# A nanobody against a Clostridium DUF3006 protein

A lone tryptophan sat just past the target's last helix, at one end of a site that ran along greasy helical side chains to strands carrying charged ones. The target was a DUF3006 domain-containing protein from Clostridium, possibly a single domain of it, and the binder was a 122-residue nanobody. All structures and binding outcomes here came from a prediction model, not from experiment.

Target sequence: MMQGVIDRIEENYAVIELEKGTMINLNLSIIPPEAREGDVIIIDENNNITIDKVETENRKKLIEELIKDLWEE

Starting nanobody: QVQLQESGGGSVQAGGSLTLSCAASGYISSSSVMGWFRQAPGKENEGVAAISYSGDLITYADSVKGRFTISRDNAKDTVYLRMNSLKPEDTAIYYCASKSRRFGSPEVYLYWGQGTQVTVSS

A model of the two together, with the target as the first chain:
């Protein structure tokens, strides 16, 4: 089981960022049609893909923190 | 590696408008936030505006709300700052910035450009 985030959706594939910065491409035919850029997904050993709504919301909160502190370190 | 190049700065009379552009080269992740901060002579850096990769999250400094609009075009990896109703106190060097966190990591990466001068005369 792997987790990743949909980084962008192209015409025929989605670019997925896995842990440690690894990028893979997945065919759009295996991705849930409701999935959007920024969704966190779970990829099981049979390549079944589901949206992880809890981690998607957690990631959203992390981005909200990044956006608040853009000029501060 | 990400490189950021600002353009569109210049001199304008108070009440005027300018649009700044920031072109990014290199890979820009959907985990990134891009935006603008500025530094006026003798002052500390002030965050101006920021936008998430999706465009769903946008923030502005109170001093620019209603006058400035941030937007992005992900096909060009470019962020824009449309500045209307400019005031002399908007005079500053404006820096484009990018901030991101890799998935599954607490590490934050921060990049910024060399800046573009905006001068507003009364």
């Amino acid at each position: 089981m792997m987790q990743g985030v949909i980084d962008r959706i192209e015409e025929n594939y989605a670019v997925i960022e896995l842990e440690k910065g690894t990028m893979i491409n997945l065919n759009l035919s295996i991705i849930p049609p409701e999935a959007r850029e920024g969704d966190v997904i779970i990829i099981d050993e049979n390549n079944n893909i589901t949206i992880d709504k809890v981690e998607t919301e957690n990631r959203k909160k992390l981005i909200e923190e990044l956006i608040k502190d853009l000029w501060e370190e | 590696q990400v490189q950021l190049q600002e353009s569109g700065g210049g001199s304008v009379q108070a009440g005027g408008s300018l649009t700044l552009s920031c072109a990014a080269s290199g890979y820009i992740s959907s985990s990134s936030v891009m935006g603008w901060f500025r530094q006026a002579p003798g002052k500390e850096n002030e965050g101006v505006a920021a936008i998430s990769y999706s465009g769903d999250l946008i923030t502005y400094a109170d001093s620019v709300k209603g006058r400035f609009t941030i937007s992005r075009d992900n096909a060009k990896d470019t962020v824009y700052l449309r500045m209307n109703s400019l005031k002399p106190e908007d005079t500053a060097i404006y820096y484009c910035a990018s901030k991101s966190r890799r998935f599954g990591s607490p590490e934050v990466y921060l990049y910024w450009g060399q800046g573009t001068q905006v001068t507003v005369s009364s």

Residues were numbered sequentially along each chain, not by an antibody scheme. At the start, the binder's CDR1 met target Asp7, Glu17 and Arg59, and its CDR3 laid Phe103 across the strands. CDR2 and other parts of CDR1 and CDR3 covered the helix, while framework Phe37 met the target's tryptophan, Trp71. Below, substituted residues are always the binder's and their contact partners the target's.

## 1. A97F and R101W

In CDR3, Ala97 grazed target Leu70 and Arg101 rested against Leu62. The predicted consequence for complex formation was a loss. The mutant could not be placed reliably, so no contacts showed whether either large ring was at fault.

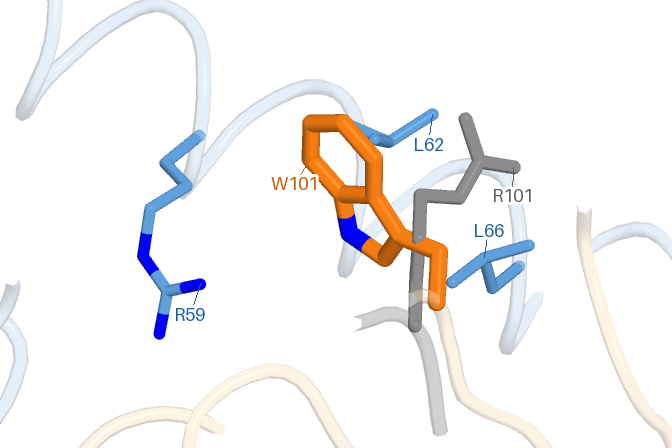
R101W near target Arg59, Leu62 and Leu66, with the old side chain gray, the new one orange and target residues blue. Throughout, dashed lines are the polar contacts of just the one model drawn; some don't hold up in repeat predictions, and the text doesn't count them.

## 2. S30G and A50W

Ser30 in CDR1 hydrogen-bonded to target Asp7 and Arg59, and Ala50 in CDR2 touched Ile67. The mutant was predicted to bind more tightly than the starting design and became the current lead. Gly30 kept only a backbone bond to Asp7, while Trp50 covered Ile67 and Leu70 and bonded to the Leu70 backbone. Binder Tyr27 and Ile28 also reached target Arg8. Wider coverage may have helped, but neither substitution was isolated.

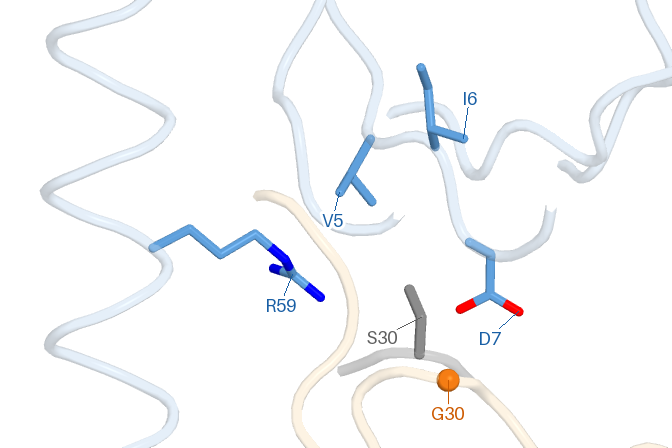
S30G beside target Val5, Ile6, Asp7 and Arg59.

## 3. W50A and L110N

Trp50 lay against target Ile67 and Leu70, and Leu110 in CDR3 against Trp71. Predicted binding deteriorated versus the current lead, which was kept. Ala50 only brushed Leu70, and Asn110 left Trp71. Losing both hydrophobic contacts plausibly hurt in this background, although binder Phe37 and Thr59 found new ones.

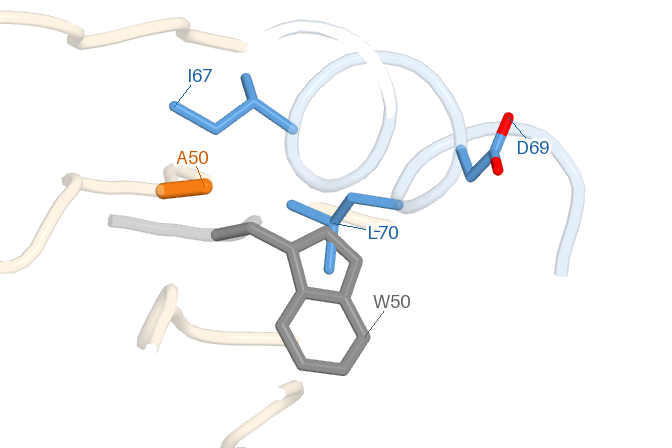
W50A beside target Ile67, Asp69 and Leu70.

## 4. S29T, S100G and R102P

Ser29 in CDR1 hydrogen-bonded to target Asp7. In CDR3, Ser100 skimmed Leu66, and Arg102 skimmed Glu17, Gly21 and Arg59. The modelled effect on binding was a large loss, and the mutant was dropped. No dependable pose emerged. Glycine loosens a backbone and proline restricts it, so the loop may have changed shape.

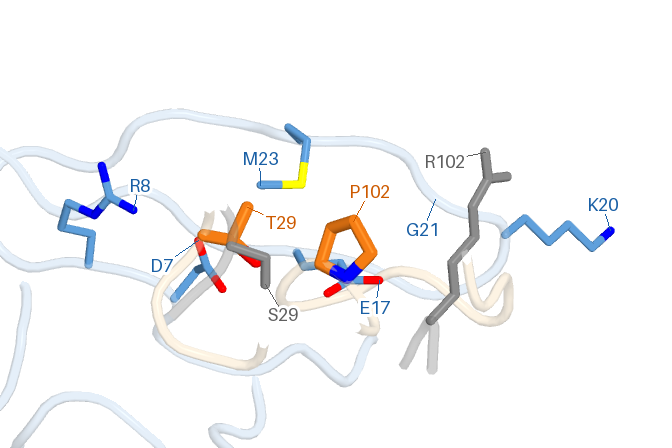
S29T and R102P, overlaid on the earlier design's pose, near target Asp7, Arg8, Glu17, Lys20, Gly21 and Met23.

## 5. G30N

Gly30 held target Asp7 through its backbone alone. This single mutant was expected to bind more tightly and became the current lead. Asn30 kept that bond, nestled against Asp7, and added hydrogen bonds to the Asp7 backbone and to Arg59. An amide both donates and accepts, which probably suited this polar meeting of strand and helix.

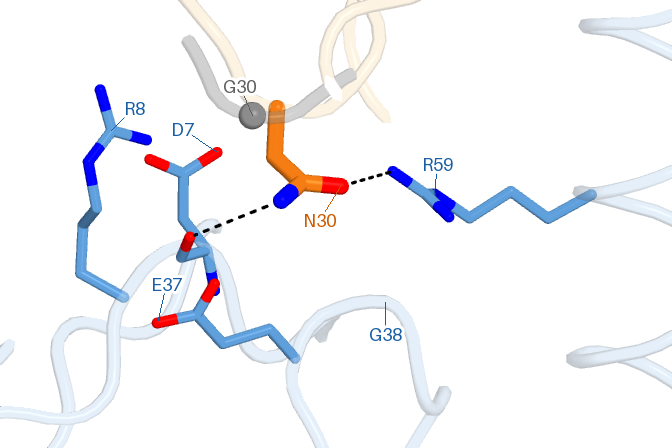
G30N among target Asp7, Arg8, Glu37, Gly38 and Arg59.

## 6. K99R

Lys99 in CDR3 lay along target Leu66 and bonded to the backbones of Leu66 and Asp69. Computed binding fell, so lysine stayed. Arg99 touched Leu66 and Leu70 but made neither bond, and binder Phe37 and Asn45 lost hold of target Trp71. A bulkier charged group without bonding partners may have sat poorly among leucines.

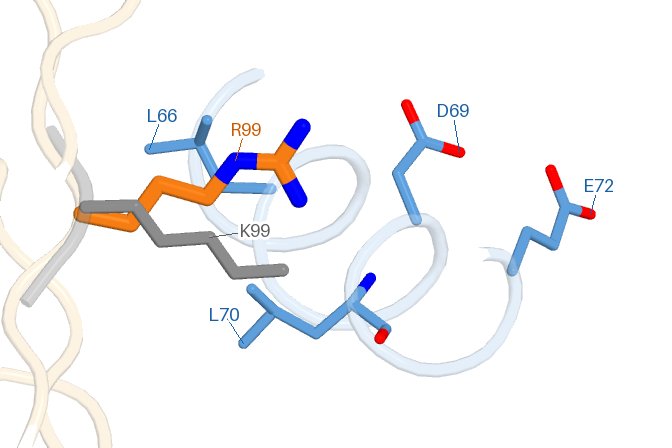
K99R near target Leu66, Asp69, Leu70 and Glu72.

## 7. N30K, Y53W and S100Y

Asn30 linked target Asp7 and Arg59, Tyr53 in CDR2 leaned on and hydrogen-bonded to Arg8, and Ser100 grazed Leu66. The predicted consequence was no real difference, and the current lead stayed. Lys30 traded the Arg59 bond for a salt bridge with Glu37, but came close to the like-charged Arg8. Trp53 had no stable contact, while Tyr100 bonded to Glu17. Gains and losses may have cancelled.

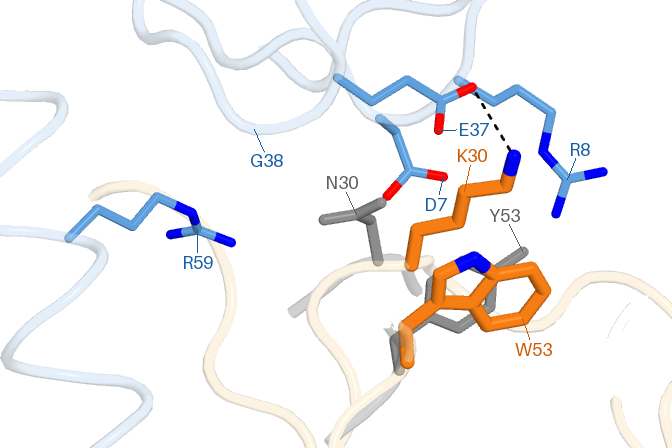
N30K and Y53W near target Asp7, Arg8, Glu37, Gly38 and Arg59.

## 8. S31N, V33Y and S100K

In CDR1, Ser31 hydrogen-bonded to target Arg59 and Val33 sat against Leu66 and Ile67, while Ser100 in CDR3 brushed Leu66. The mutant was predicted to bind far less tightly and was set aside. Its placement was too uncertain to read. All the new side chains were larger, so crowding was one possible cause.

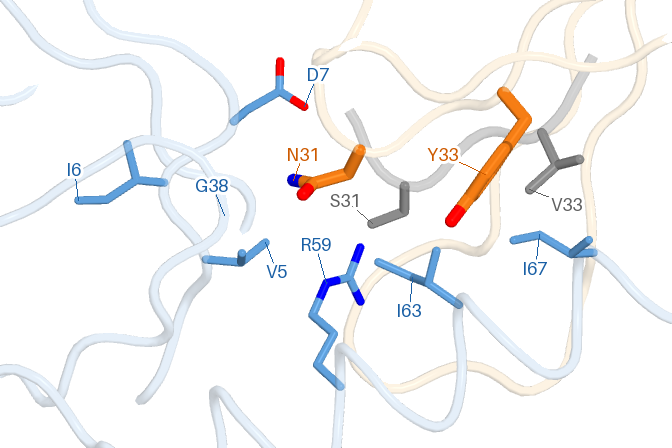
V33Y and S31N near target Val5, Ile6, Asp7, Gly38, Arg59, Ile63 and Ile67.

## 9. S29R

Ser29 now made only glancing contact with target Asp7, Arg8 and Glu17. Predicted binding improved, and the mutant became the current lead. Arg29 formed a salt bridge with Glu17 and bonded to the Gly21 backbone. Its length and positive charge likely let it engage an acid that serine hardly reached. Binder Asn30 also gained a bond to the target's Ile6 backbone, while Ser31 lost its bond to Arg59.

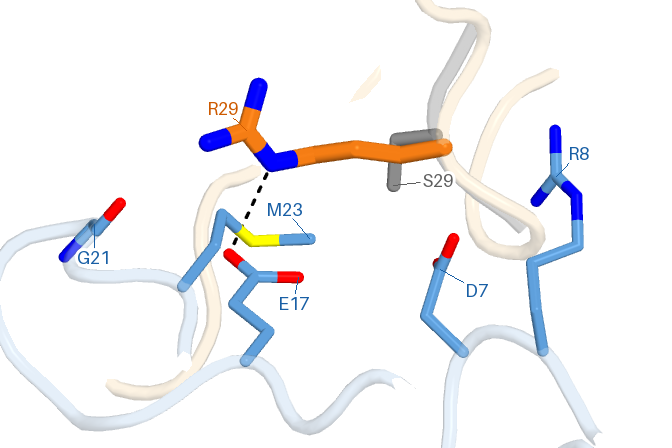
S29R near target Asp7, Arg8, Glu17, Gly21 and Met23.

## 10. S31F and L57R

Ser31 lightly touched target Arg59, Ile63 and Leu66, and Leu57 in CDR2 lay against Glu64 and Ile67. The computed result was a large loss, leaving the current lead in place. Phe31 met Val5 and Arg59, and Arg57 left Ile67 while forming a salt bridge with Glu64. Binder Tyr27 lost its hold on target Asp7 and Arg8, suggesting that CDR1 had been displaced.

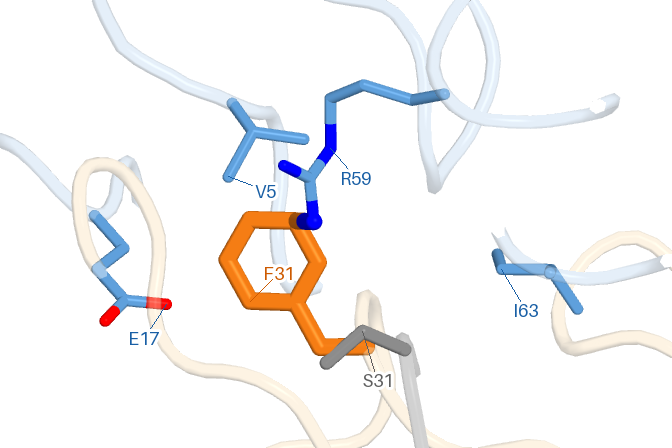
S31F near target Val5, Glu17, Arg59 and Ile63.

## 11. S100F and R102Y

Ser100 grazed target Leu66, and Arg102 grazed Glu17, Lys20 and Gly21. The mutant was expected to bind more tightly and became the current lead. Tyr102 settled against Gly21, whose lack of a side chain can let a ring lie close. Phe100 still only brushed Leu66, and binder Arg29 lost its Gly21 bond. These modest changes did not clearly explain the gain.

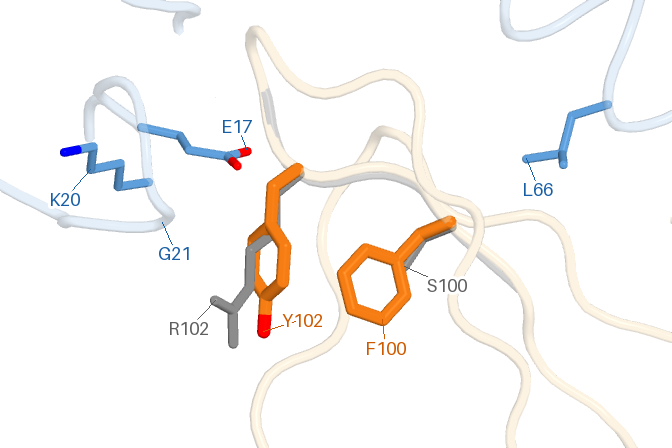
R102Y and S100F near target Glu17, Lys20, Gly21 and Leu66.

## 12. W50A, K99Y and L110N

Trp50 covered target Ile67 and Leu70, Lys99 bonded to the Leu66 and Asp69 backbones, and Leu110 by now only skimmed Glu72. Modelled binding improved, and all three substitutions entered the current lead. Tyr99 lay against Leu66 and Leu70, Ala50 touched Ile67 and Trp71, and Asn110 had no lasting contact. Binder Phe37, Leu57 and Thr59 gained target Leu70, Ile63 and Trp71, respectively.

W50A and L110N had lowered predicted binding in mutant 3. Here, an uncharged ring at 99 may have replaced the tryptophan's coverage of Leu70, though the background had changed too.

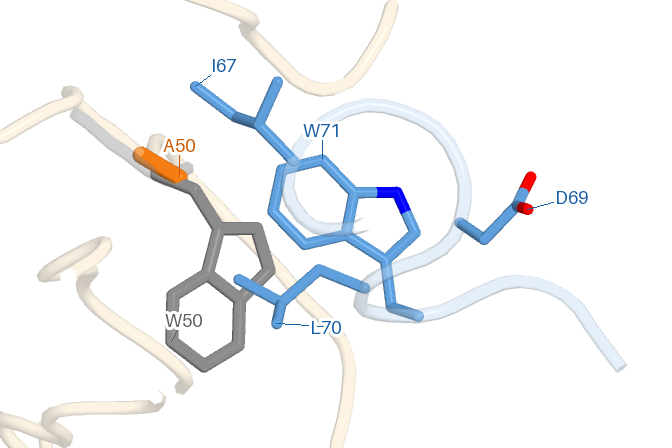
W50A beside target Ile67, Asp69, Leu70 and Trp71.

## 13. V108Y

Val108 in CDR3 rested against target Leu66. The predicted consequence was a loss, so valine stayed. Tyr108 touched the same leucine and gained no partner. The contacts did not explain the drop, though the ring may have been too bulky.

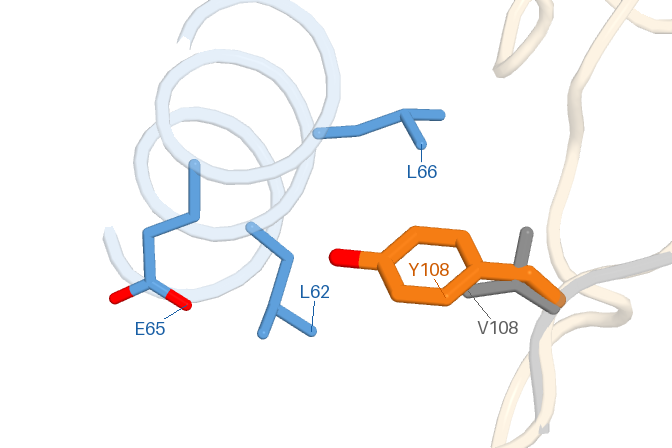
V108Y near target Leu62, Glu65 and Leu66.

## 14. V33M and L57Y

Val33 touched target Leu66 and Ile67, and Leu57 spanned Ile63, Glu64 and Ile67. The mutant was computed to bind less tightly and was not kept. Met33 added Ile63, but Tyr57 retained only Glu64. The lost contact with both isoleucines may have outweighed methionine's longer reach.

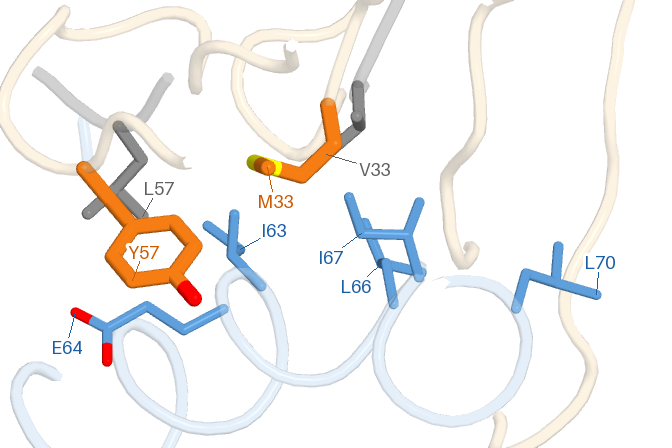
V33M and L57Y against target Ile63, Glu64, Leu66, Ile67 and Leu70.

## 15. N30T and R101Q

Asn30 bonded to target Arg59 and the Ile6 and Asp7 backbones, and Arg101 to the Leu62 backbone. Predicted binding deteriorated sharply, and the current lead stood. Thr30 still bonded to Asp7 and Arg59 but lost asparagine's side-chain bonds to the strand backbone, and Gln101 merely brushed Leu62. Either shorter side chain could have been responsible.

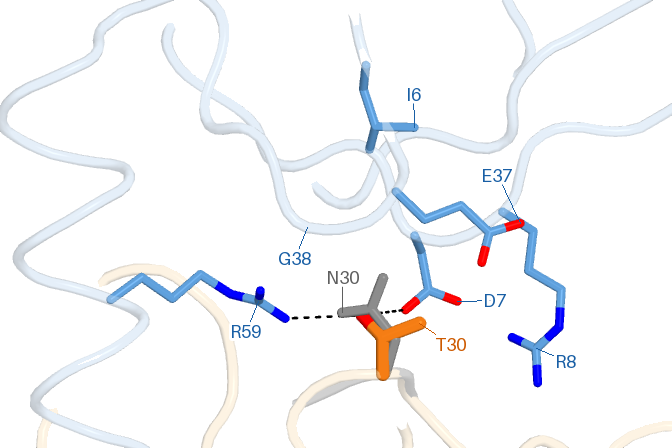
N30T among target Ile6, Asp7, Arg8, Glu37, Gly38 and Arg59.

## 16. N30S and L57I

Asn30 tied the target's strand backbone to Arg59, and Leu57 covered Ile63, Glu64 and Ile67. The modelled outcome was a large loss, and both substitutions were discarded. Ser30 made the same contacts as threonine had, and Ile57 no longer met Ile63. Even leucine's isomer lost that contact, perhaps because it branches nearer the backbone.

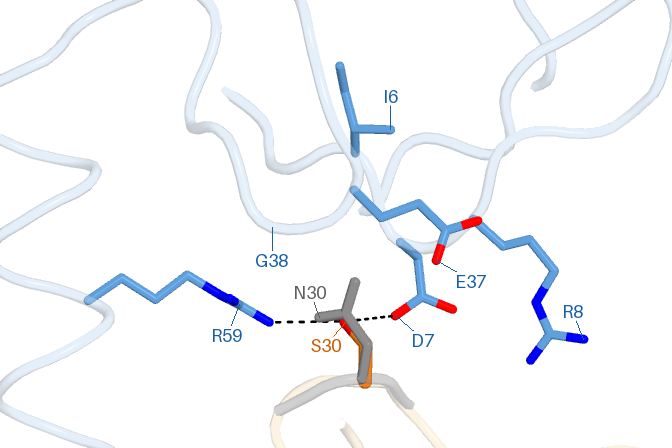
N30S among target Ile6, Asp7, Arg8, Glu37, Gly38 and Arg59.

## 17. N30S, L57V and Y99R

Asn30 held target Ile6, Asp7 and Arg59, Leu57 reached Ile63, Glu64 and Ile67, and Tyr99 covered Leu66 and Leu70. The mutant was expected to bind far less tightly and was dropped. Ser30 again missed the strand backbone bonds, and Val57 missed Ile63. Arg99 kept both leucines, but binder Phe37 and Ala50 lost target Trp71. Trp71 contacts had also slipped in mutant 6, hinting that arginine disturbed this end of the site.

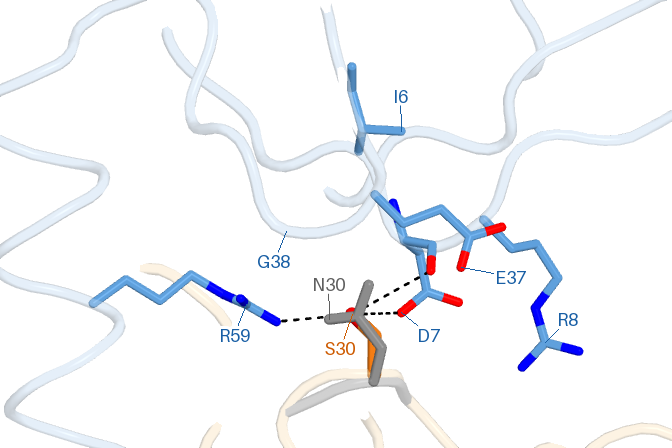
N30S near target Ile6, Asp7, Arg8, Glu37, Gly38 and Arg59.

## 18. L57Q and Y102T

Leu57 lay across target Ile63, Glu64 and Ile67, and Tyr102 against Gly21. Computed binding declined, so the current lead remained. Gln57 lost Ile63, while Thr102 still touched Gly21. A polar amide probably suited the isoleucines less well, though the smaller residue at 102 may also have mattered.

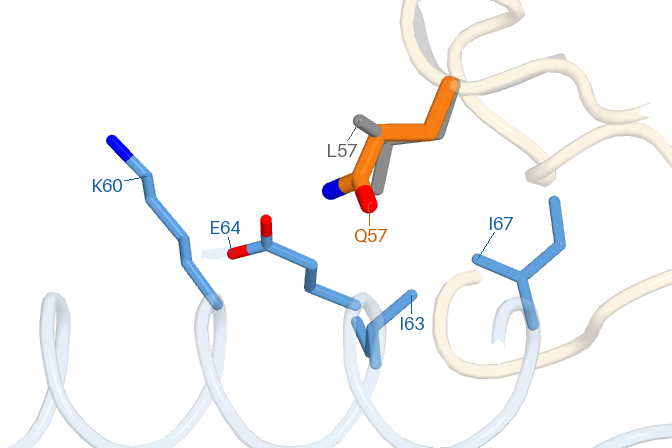
L57Q near target Lys60, Ile63, Glu64 and Ile67.

## 19. Y27F and N30Y

Tyr27 in CDR1 hydrogen-bonded to target Asp7 and lay against Asp7, Arg8 and Met23, while Asn30 bonded to Ile6, Asp7 and Arg59. The predicted consequence was a loss, and neither substitution was kept. Phe27 preserved the packing but had no hydroxyl for Asp7. Tyr30 kept its backbone bond to Asp7 and touched Glu37 and Gly38, but gave up the amide's bonds. Added ring contact apparently did not replace the polar links.

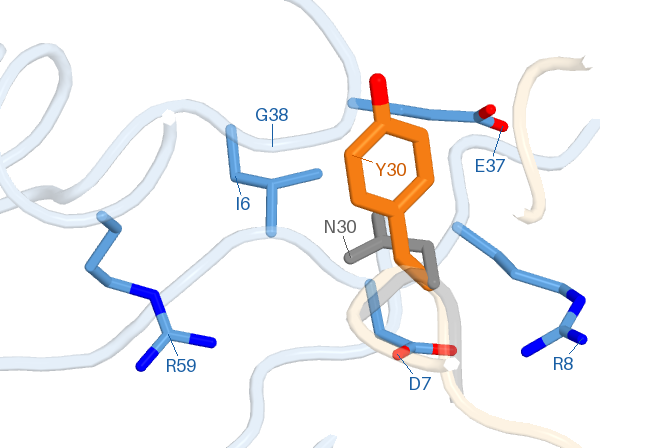
N30Y among target Ile6, Asp7, Arg8, Glu37, Gly38 and Arg59.

## The final design

Mutant 12 was the best overall, with a confidently modelled interface and far better predicted binding than the start. It carried S29R, S30N, K99Y, S100F, R102Y and L110N, with position 50 back at alanine.

Final nanobody: QVQLQESGGGSVQAGGSLTLSCAASGYIRNSSVMGWFRQAPGKENEGVAAISYSGDLITYADSVKGRFTISRDNAKDTVYLRMNSLKPEDTAIYYCASYFRYFGSPEVYNYWGQGTQVTVSS

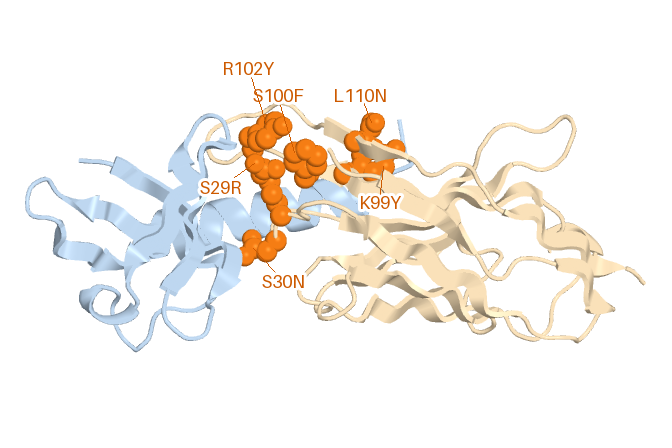
The final complex, with the target pale blue, the binder pale orange and side chains that differ from the start as orange spheres.

## What the predictions favored

On the target's strands, the predictions favored polar side chains with enough reach. The clearest evidence came from single substitutions: binder Asn30, which linked the target's Ile6 and Asp7 backbones to Arg59, and binder Arg29, which paired with target Glu17. Binder Tyr27 and Tyr53 supplied rings and hydroxyls around target Asp7 and Arg8, and Tyr102 covered Gly21. Binder Phe103 spread over target Val5, Glu17, Val40 and their neighbors, but was never varied.

Along the helix and out to target Trp71, the predictions favored fitted, mostly hydrophobic side chains. Binder Leu57 covered target Ile63 and Ile67, Val33 and Val108 met Leu66, and Tyr99 spanned Leu66 and Leu70. Binder Phe37, Ala50 and Thr59 gathered around target Trp71, while binder Arg101 bonded to the target's Leu62 backbone.

The predictions argued directly against arginine at binder position 99 and tyrosine at 108. Replacing Leu57 or Arg101, enlarging Ser31 or Val33, and exchanging Asn30 for serine, threonine or tyrosine also accompanied weaker predicted binding, though always alongside other substitutions.